# Redesigning a Three-Helix Minibinder Against a dUTPase

## The starting design

The target was the dUTPase of *Fructilactobacillus lindneri*, an enzyme of the family that breaks down dUTP and so helps keep uracil out of DNA. The binder was a 68-residue minibinder built from three helices.

Target sequence: MSAKTINLYRQIDAKKKNIWQDNKHINSILVALDIHLSDLAKISGLDVIGLGNVSQSSHQRKLDYYLLVLQDFLLLANLLNWSDTLEASDEFFDKLSALKKDDQTQIMTLYLSLKNMLLKGYYEKNKTYLKHAWKLFLKWGIVDLGFNTSEINDEFLNKIQEELNQALN

Starting binder sequence: DDDDDDDDESYETAKKLKLAKYFLAVKFLAKNGASKKAVKKLAKKVIKVAKKHGFDDEEIKKFLKKFL

The predicted pose of the binder on its target:
């Protein structure tokens, strides 16, 4: 009840200049991240029981949704002042490159763990959980969805250029 | 829960969130191997979009400090 409420009101004067330290905006980004994670799972074929649509979308469409989640992670971590949790060592990426794809059941477990870590990190105010969620997200994309890091970076660049060009027209 | 008059503030908030996402994308790309030329080009475009949405130079400078 507590330090979060006080921290919110301490940022009132920055409201017109910096709106991202308001807790209601953090919840909005969490909801967006949750929705986009669910969308990625759906188009990646994890909803095997759902409305009968188990076919996977194209590689490019999966990458598009992966990049939406990536953007949400970046904003969430920034708003929480936990941007350092989105770092991973070269050793971690080396470990990922040696892994083989998990089966569907294991990927479902990863997905549920990711969402659990996000919520625990936020409600327990423990950035270690966000760090774990980020690592699960990297593993899911690089190992299980088959994206390499240059592909992620190049397409992220292209998408942002596209959006900015459209916004300037 | 008497925030019925926040609709215009919510619209301005959405614009600021989208700009924040763009600036953070530029920061991520700079850190993850995009060329300095590509990063500068993107940053200039984000600034132009911010100006098109009515943000002045001081507001843009604060965005850059906060997100870059």
């Amino acid at each position: 009840m507590s330090a979060k409420t006080i921290n919110l009101y301490r940022q009132i004067d920055a409201k017109k200049k910096n709106i991202w330290q308001d807790n209601k905006h953090i919840n909005s980004i969490l909801v967006a991240l949750d929705i986009h994670l669910s969308d990625l799972a759906k188009i990646s074929g994890l909803d095997v029981i759902g409305l009968g649509n188990v076919s996977q979308s194209s590689h490019q469409r999966k990458l598009d949704y992966y990049l939406l989640v990536l953007q949400d992670f970046l904003l969430l971590a920034n708003l929480l002042n936990w941007s350092d949790t989105l770092e991973a060592s070269d050793e971690f990426f080396d470990k990922l490159s040696a892994l083989k794809k998990d089966d569907q059941t294991q990927i479902m477990t990863l997905y549920l763990s990711l969402k659990n870590m996000l919520l625990k990190g936020y409600y327990e105010k423990n950035k270690t959980y966000l760090k774990h969620a980020w690592k699960l997200f990297l593993k899911w994309g690089i190992v299980d969805l088959g994206f390499n890091t240059s592909e992620i970076n190049d397409e992220f660049l292209n998408k942002i250029q596209e959006e900015l060009n459209q916004a300037l027209n | 829960d008497d925030d019925d008059d926040d609709d215009d503030e919510s619209y301005e908030t959405a614009k600021k969130l989208k700009l924040a996402k763009y600036f953070l994308a530029v920061k991520f790309l700079a850190k993850n191997g995009a060329s300095k030329k590509a990063v500068k080009k993107l940053a200039k475009k984000v600034i132009k979009v911010a100006k098109k949405h009515g943000f002045d130079d001081e507001e843009i400078k604060k965005f850059l400090k906060k997100f870059l």

Helix 1 of the binder lay along the target's surface. Its T13, K16, L17 and A20 sat near target H25, I19, W20 and L75, while L24, A25, F28 and L29 followed a greasy path past target L74, N78, F156 and L157. Binder K21 paired its charge with target D72. Helix 2 covered the end of the target chain, where binder V46 and V49 met target L164 and K52 reached the backbone of A167 and L168. Helix 3 placed F63, K66 and F67 against target W20.

All structures and outcomes here were computed, not measured: each verdict on binding was inferred from how a structure prediction model rated the interface. Each candidate below carried two swaps on the baseline, the best design so far, and the reader may try guessing each result before reading on.

## 1. Candidate L29S/V46A

Binder L29, on helix 1, touched target N153, F156 and L157. Binder V46, on helix 2, sat against target L164. Both swaps put a smaller side chain in place of a greasy one, and serine was also polar.

Computed for L29S/V46A: far weaker binding to the target. The baseline stayed as it was. S29 kept only a faint touch on target F156 and L157, although A46 still met L164. The pose moved, and binder Y22 lost its hydrogen bond to target E163. Lost greasy contact at position 29 probably contributed.

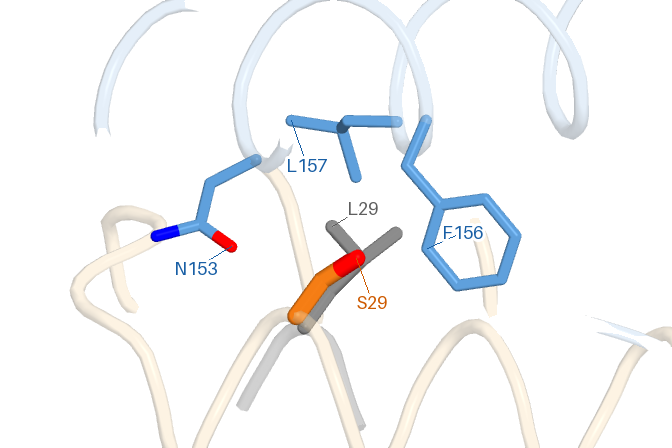
L29S in close-up, with the old side chain gray, the new one orange, and target residues N153, F156 and L157 blue. Dashes in these pictures mark polar contacts in a single prediction; the text follows the consensus of the predictions, so the two can differ.

## 2. Candidate A25F/L42Q

Binder A25, on helix 1, fitted against target F156 and I160. Binder L42, on helix 2, lay against target L157, I160 and Q161. One swap added a bulky ring and the other replaced a greasy side chain with a polar one.

It was binding to the target that was assessed, and the variant was predicted to bind far less strongly than the baseline, which was kept. F25 reached target L157, I160, Q161 and L164, and Q42 made a hydrogen bond to target Q161. The pose shifted, however, and binder L29 lost target N153 and F156. The larger ring perhaps needed more room than alanine had left.

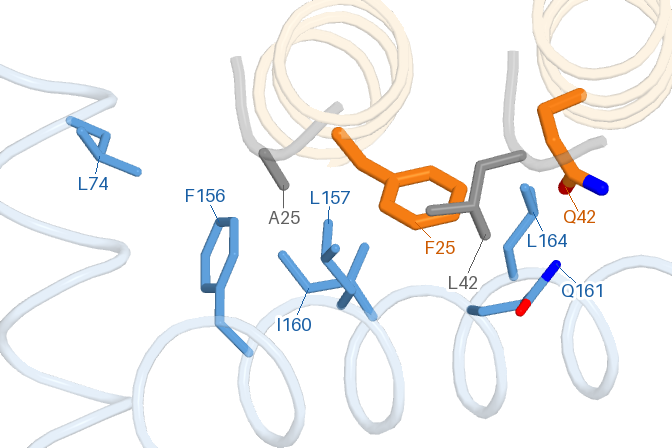
A25F and L42Q beside target residues L74, F156, L157, I160, Q161 and L164.

## 3. Candidate K21H/L29I

Binder K21, on helix 1, formed a salt bridge with target D72 and touched L75. Binder L29 again met target N153, F156 and L157. Here histidine replaced lysine, and isoleucine replaced leucine.

On this prediction, K21H/L29I made binding much weaker, so the baseline did not change. H21 touched target Q71, L75 and I160 and hydrogen-bonded to Q71, but the salt bridge was gone. I29 kept F156 and L157 without N153. The missing charge pair was a likely factor, since histidine is mostly uncharged near neutral pH.

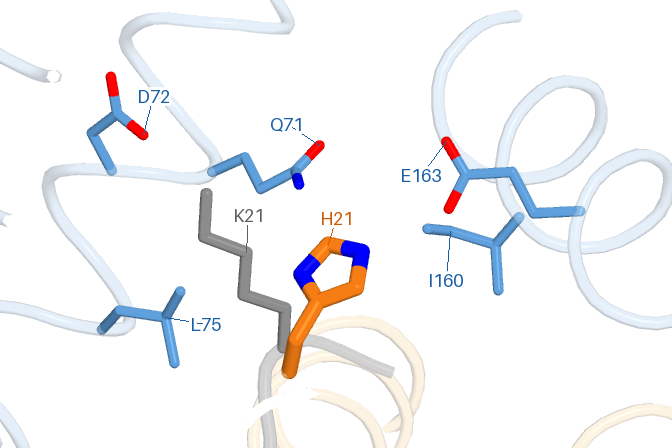
K21H beside target residues Q71, D72, L75, I160 and E163.

## 4. Candidate A20K/L24M

Binder A20, on helix 1, rested against target W20. One turn along, binder L24 touched target L74, L75 and N78. The swaps brought in a long charged side chain and a more flexible greasy one.

Under A20K/L24M, binding to the target was predicted to be worse, and the baseline was retained. K20 left W20 and only grazed target L75, N78 and L79, while M24 lost L75. The pose moved, and binder F67 also came away from W20. A charged lysine was probably a poor substitute for a small side chain beside tryptophan.

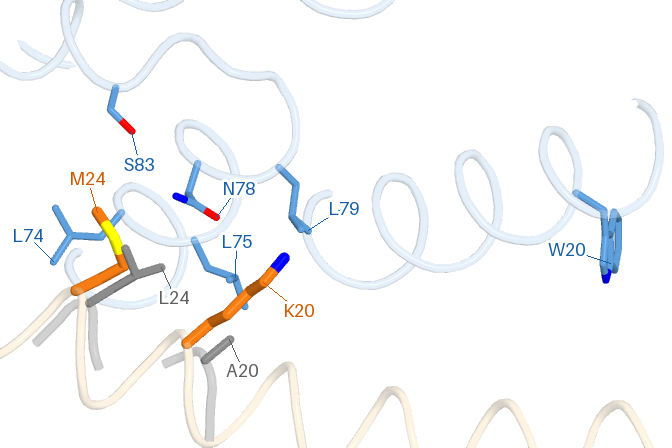
A20K and L24M beside target residues W20, L74, L75, N78, L79 and S83.

## 5. Candidate L29T/V46F

Position 29, against target N153, F156 and L157, now received threonine, which is smaller and more polar than leucine. Position 46, against target L164, received the large ring of phenylalanine.

Our calculations indicated that L29T/V46F strongly disfavored complex formation with the target, and the baseline stood. The model could not place this variant on the target with confidence, so no new contacts could be read. Threonine's polarity was a plausible handicap at a greasy site, but the two swaps could not be separated.

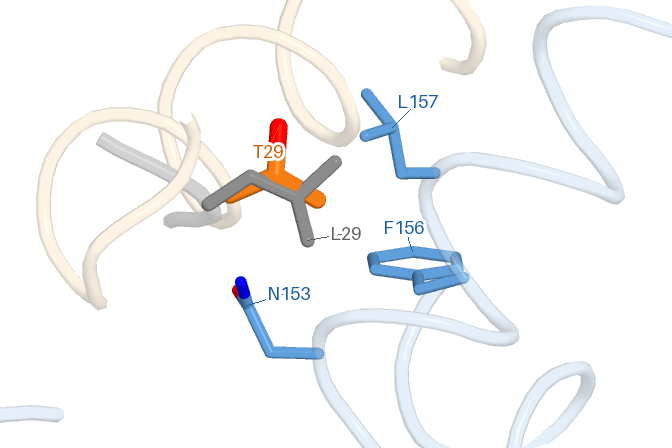
L29T beside target residues N153, F156 and L157.

## 6. Candidate K45Q/F63W

Binder K45, on helix 2, lay along target L164 and L168 and hydrogen-bonded to N165. Binder F63, on helix 3, touched target W20. Glutamine removed a charge, and tryptophan enlarged a ring.

If the binder were given K45Q/F63W, it would likely bind the target about as well as before. The baseline was not replaced. Q45 kept every contact of the lysine, including the hydrogen bond to N165, which suggests that the charge itself mattered little there. W63 held no steady contact with the target.

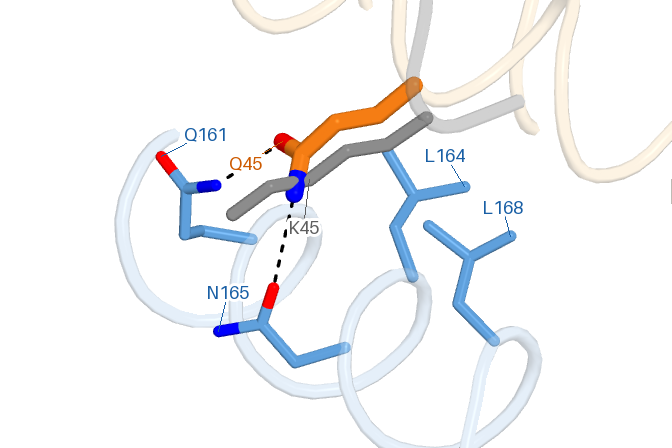
K45Q beside target residues Q161, L164, N165 and L168.

## 7. Candidate V46F/V49M

Binder V46 touched target L164, and its neighbor V49 touched L164, A167 and L168. Both branched valines gave way to larger greasy side chains.

Computed for V46F/V49M: far weaker binding to the target, with the baseline unchanged. F46 only brushed L164, and M49 kept L164 but lost A167 and L168. The pose shifted, and binder K21 gained a salt bridge with target E163 while leaving L75. Extra bulk seems to have fitted poorly along this stretch of helix 2.

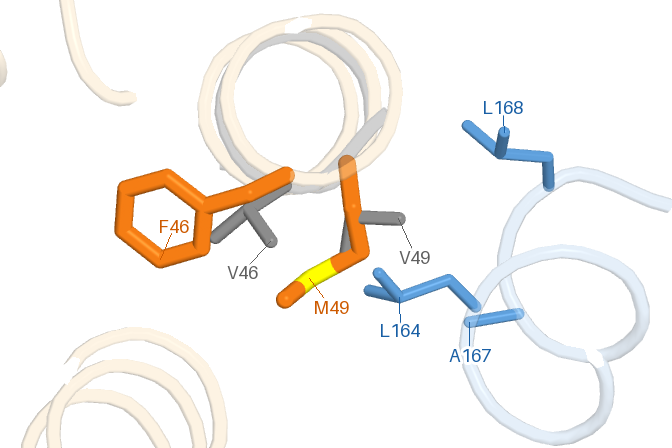
V46F and V49M beside target residues L164, A167 and L168.

## 8. Candidate T13W/K66R

Binder T13, near the start of helix 1, touched target H25. Binder K66, on helix 3, lay against target W20. The swaps installed a large aromatic side chain and exchanged one positive charge for another.

It was binding to the target that was assessed, and the variant was predicted to bind more strongly than the baseline. T13W/K66R therefore became the new baseline. W13 touched target W20 as well as H25. R66 kept W20 and added hydrogen bonds to N78, including one to its backbone. The wider aromatic surface and the new hydrogen bonds were both plausible sources of the gain.

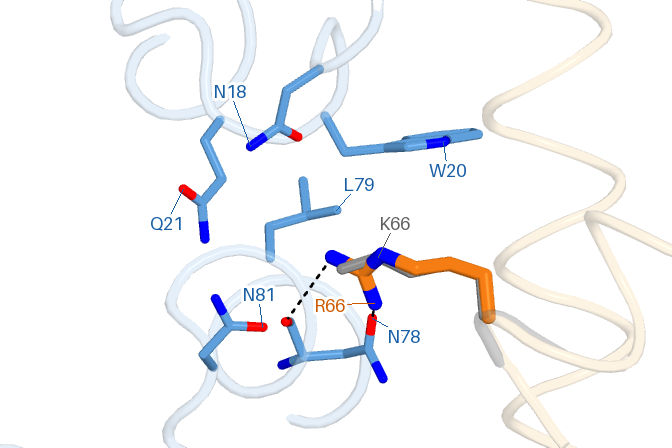
K66R beside target residues N18, W20, Q21, N78, L79 and N81.

## 9. Candidate K16N/R66E

Binder K16, on helix 1, lay against target W20. The newly installed R66 touched W20 and hydrogen-bonded to N78. Asparagine shortened the first side chain, and glutamate reversed the charge of the second.

On this prediction, K16N/R66E made binding weaker, so T13W/K66R remained the baseline. N16 still met W20, but E66 had no steady contact with the target. The pose shifted, and binder K21 exchanged its salt bridge with D72 for one with E163. Losing the arginine's contacts probably hurt.

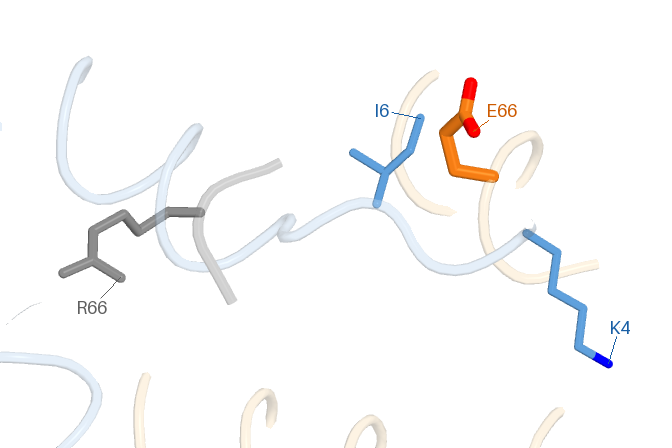
R66E beside target residues K4 and I6, with the old binder laid onto the new pose.

## 10. Candidate V46Y/V49K

Binder V46 and V49 still covered target L164, with V49 also reaching A167 and L168. Tyrosine brought a large ring with a polar group, and lysine brought a charge.

Under V46Y/V49K, binding to the target was predicted to be far worse, and the baseline held. The model gave no trustworthy placement, so the contacts could not explain the loss in detail. A charge in place of V49, amid target leucine and alanine, was a reasonable suspect.

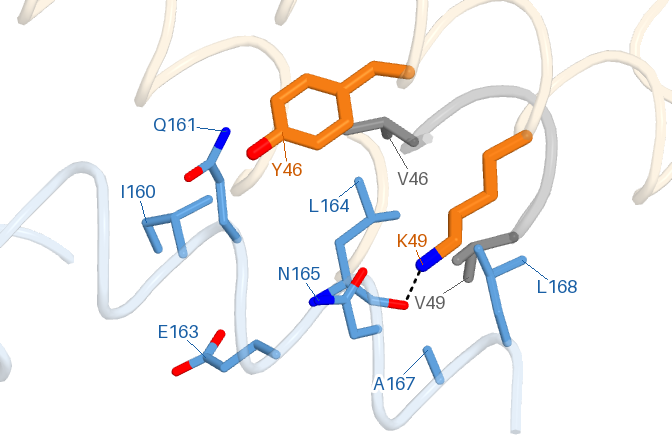
V46Y and V49K beside target residues I160, Q161, E163, L164, N165, A167 and L168.

## 11. Candidate L17V/F28Y

Binder L17, on helix 1, touched target I29 and L75. Further along, F28 lay against target L70, L74 and F156. Valine trimmed the first side chain, and tyrosine added a hydroxyl group to the second ring.

Our calculations indicated that L17V/F28Y favored complex formation with the target, and it became the new baseline. V17 kept I29 but not L75. Y28 kept all three greasy contacts and gained a hydrogen bond to target N153. Binder W13 also reached I19 and I29 and hydrogen-bonded to S28, while R66 lost its hydrogen bonds to N78. Tyrosine probably helped by pairing a greasy ring with a polar group.

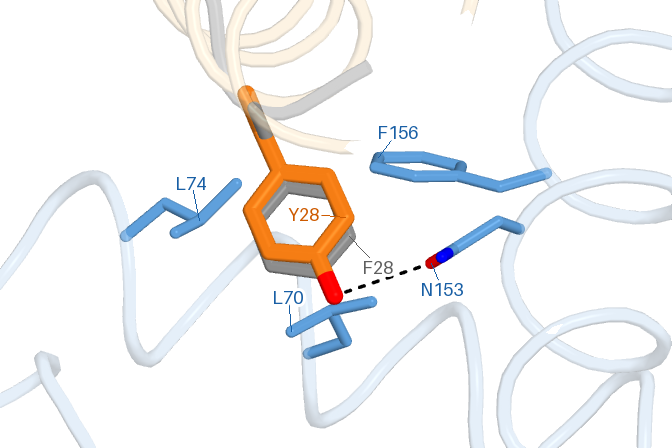
F28Y beside target residues L70, L74, N153 and F156.

## 12. Candidate V17I/V46L

Binder V17 now touched target I29, and V46 still met L164. Both swaps slightly enlarged a greasy side chain.

If the binder were given V17I/V46L, it would likely bind the target worse, so L17V/F28Y was kept. I17 recovered L75 and L46 held L164, yet hydrogen bonds were lost elsewhere, from binder W13 to target S28 and from Y28 to N153. The added bulk may have disturbed a close fit.

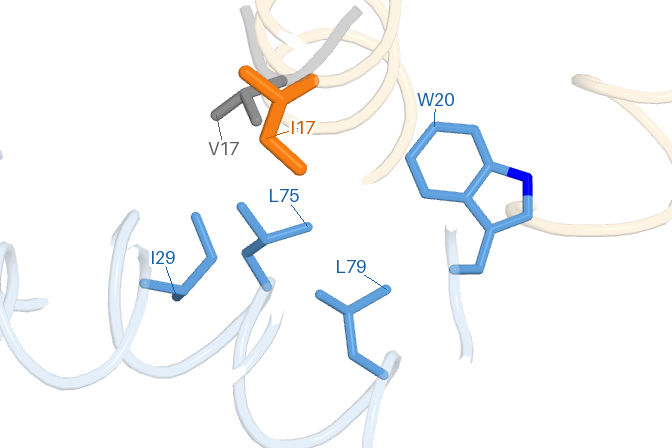
V17I beside target residues W20, I29, L75 and L79.

## 13. Candidate K18R/K48Q

Binder K18, on helix 1, only grazed target E163. Binder K48, on helix 2, lay against target L168. Arginine preserved the positive charge, and glutamine removed one.

Computed for K18R/K48Q: essentially unaltered binding to the target. The baseline was left in place. R18 had no steady contact, and Q48 still met L168. Position 18 had little contact to lose, and position 48 kept its own.

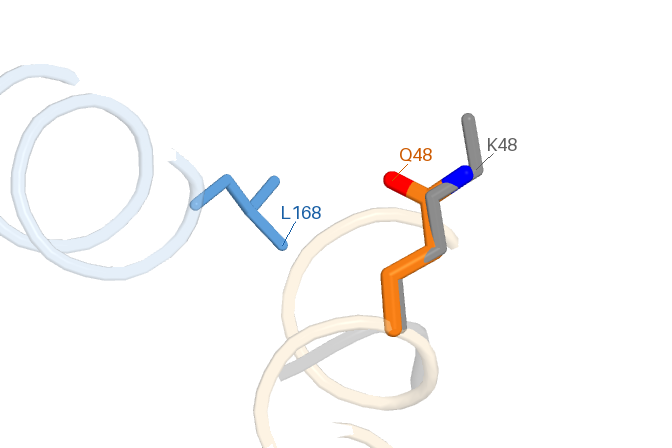
K48Q beside target residue L168.

## 14. Candidate L24M/V46P

Binder L24 touched target L74, L75 and N78, and V46 met L164. Methionine returned at position 24, this time beside a proline in the middle of helix 2.

It was binding to the target that was assessed, and the variant was predicted to bind less strongly than the baseline, which stayed. M24 again lost L75. P46 kept L164, but its neighbor V49 lost that residue, and R66 left target W20. Proline commonly disrupts helices, which may have contributed.

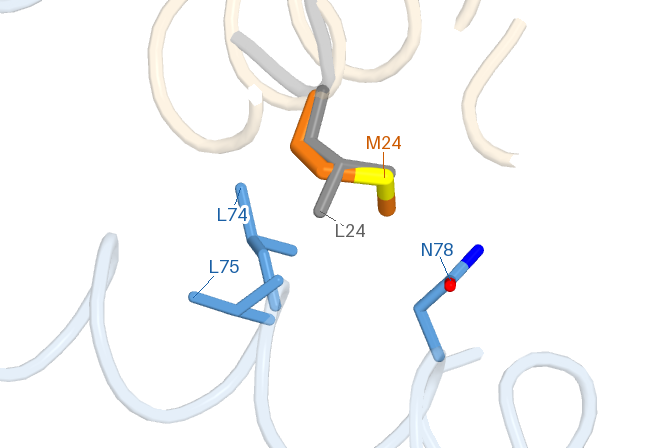
L24M beside target residues L74, L75 and N78.

## 15. Candidate K21Y/L29W

Binder K21 touched target Q71, D72 and L75 and held its salt bridge with D72. Binder L29 lay against target F156 and L157. Both positions received large aromatic side chains.

On this prediction, K21Y/L29W made binding weaker, and the baseline did not move. Y21 kept Q71 and L75 and hydrogen-bonded to D72, but it could not replace the salt bridge. W29 kept L157 and lost F156. The lost charge pair offered one likely reason.

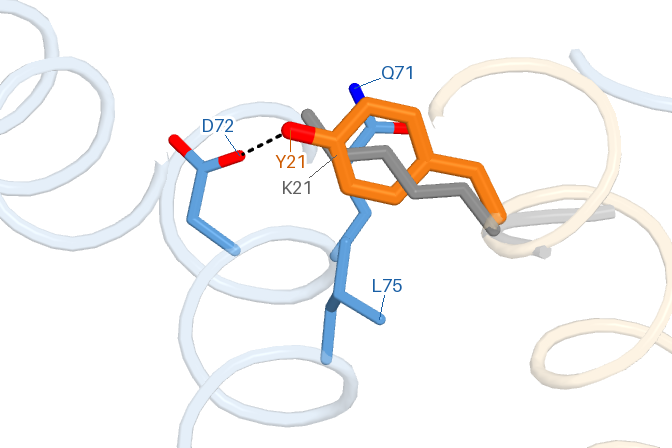
K21Y beside target residues Q71, D72 and L75.

## 16. Candidate K18R/A38K

Binder K18 grazed target E163, and A38, on helix 2, had no steady contact with the target. Arginine was tried again at position 18, now with a lysine at position 38.

Under K18R/A38K, predicted binding to the target was practically unaffected, so the baseline was retained. R18 had no steady contact, and K38 barely reached target L157. Both positions appeared to lie at the margin of the interface.

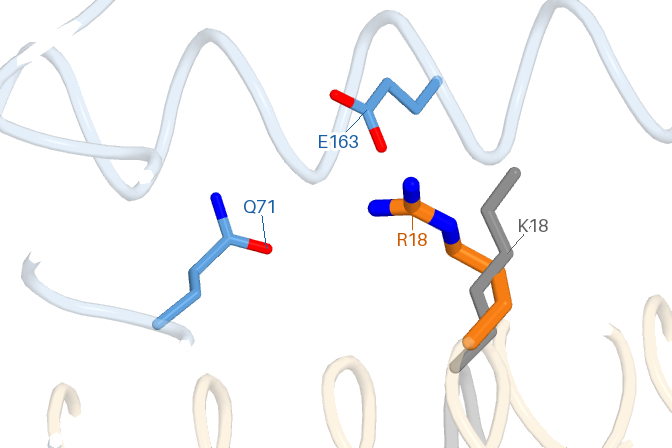
K18R beside target residues Q71 and E163.

## 17. Candidate N32Q/H53L

Binder N32, in the loop after helix 1, used its backbone to hydrogen-bond to target N153. Binder H53, on helix 2, had no steady target contact. Glutamine lengthened the first side chain, and leucine made the second greasy.

Our calculations indicated that N32Q/H53L was nearly neutral toward complex formation with the target, and the baseline remained. Q32 touched N153 and hydrogen-bonded to it, while binder Y28 lost its own hydrogen bond to that residue. One contact may have offset the other. L53 still touched nothing steadily.

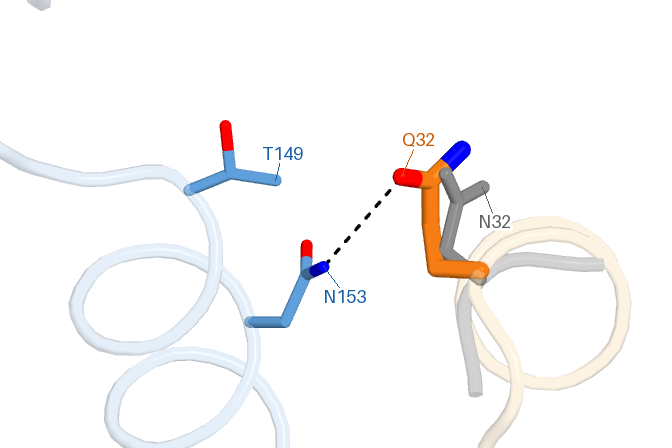
N32Q beside target residues T149 and N153.

## 18. Candidate V49I/F67L

Binder V49 covered target L164, A167 and L168. Binder F67, on helix 3, lay against target W20, N78 and L79. Isoleucine added a little bulk, and leucine removed an aromatic ring.

If the binder were given V49I/F67L, it would likely bind the target worse, and the baseline was kept. I49 held all its contacts, whereas L67 only skimmed N78. Hydrogen bonds from binder Y28 to N153 and from K52 to the backbone of L168 were also lost. Loss of the aromatic surface beside W20 probably mattered.

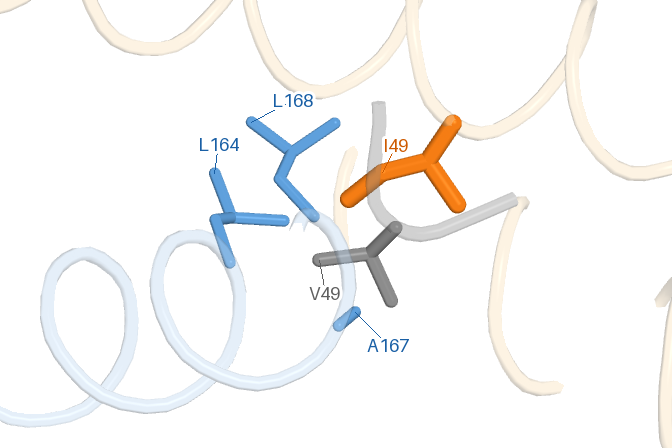
V49I beside target residues L164, A167 and L168.

## 19. Candidate K52F/F67Y

Binder K52, on helix 2, hydrogen-bonded to the backbone of target A167 and L168 and lay against L168. Binder F67 touched target W20, N78 and L79. Phenylalanine replaced the charged side chain, and tyrosine added a hydroxyl group to the ring.

Computed for K52F/F67Y: far weaker binding to the target, leaving the baseline in place. F52 barely touched A167, and Y67 kept only N78. Binder W13 also lost target I19 and its hydrogen bond to S28. Phenylalanine's side chain could not make the lysine's hydrogen bonds, a likely part of the loss.

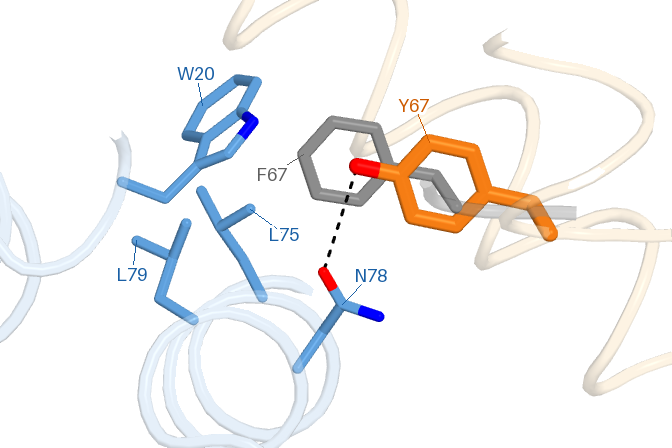
F67Y beside target residues W20, L75, N78 and L79.

## The final design

The best design overall was L17V/F28Y built on T13W/K66R, so it differed from the start by T13W, L17V, F28Y and K66R. Its binding was predicted to be far better than the starting design's, with a confidently modelled interface.

Final binder sequence: DDDDDDDDESYEWAKKVKLAKYFLAVKYLAKNGASKKAVKKLAKKVIKVAKKHGFDDEEIKKFLKRFL

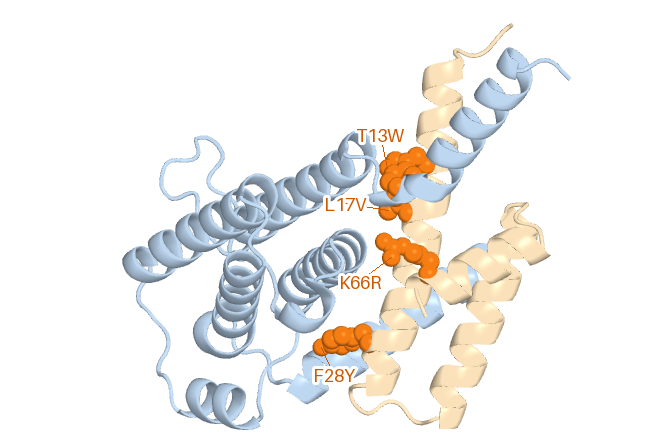
The whole final complex, with the target pale blue, the binder pale orange, and the side chains that differ from the start as orange spheres.

## What this target wants from a binder

The predictions favored a largely greasy helix 1 with a few well-placed polar groups. A large aromatic side chain at position 13 suited the patch around target I19, W20, H25 and I29, and tyrosine at 28 combined greasy contact with a hydrogen bond to N153. Leucine was the best choice tried at 24 and 29, as were small alanines at 20 and 25 and lysine at 21, facing target D72.

On helix 2, valine at 46 and 49 outperformed every pair of swaps that altered either, and lysine at 52 suited the exposed backbone at the end of the target chain. On helix 3, phenylalanine at 67 suited target W20, and a positive side chain at 66 looked safer than a negative one.

The predictions advised against polar or oversized side chains at 29, a charge at 20 or 49, and extra bulk at 46. Positions 18, 38, 45, 48 and 53 tolerated the changes tried. Because swaps always came in pairs, each of these lessons about a single position remains an inference.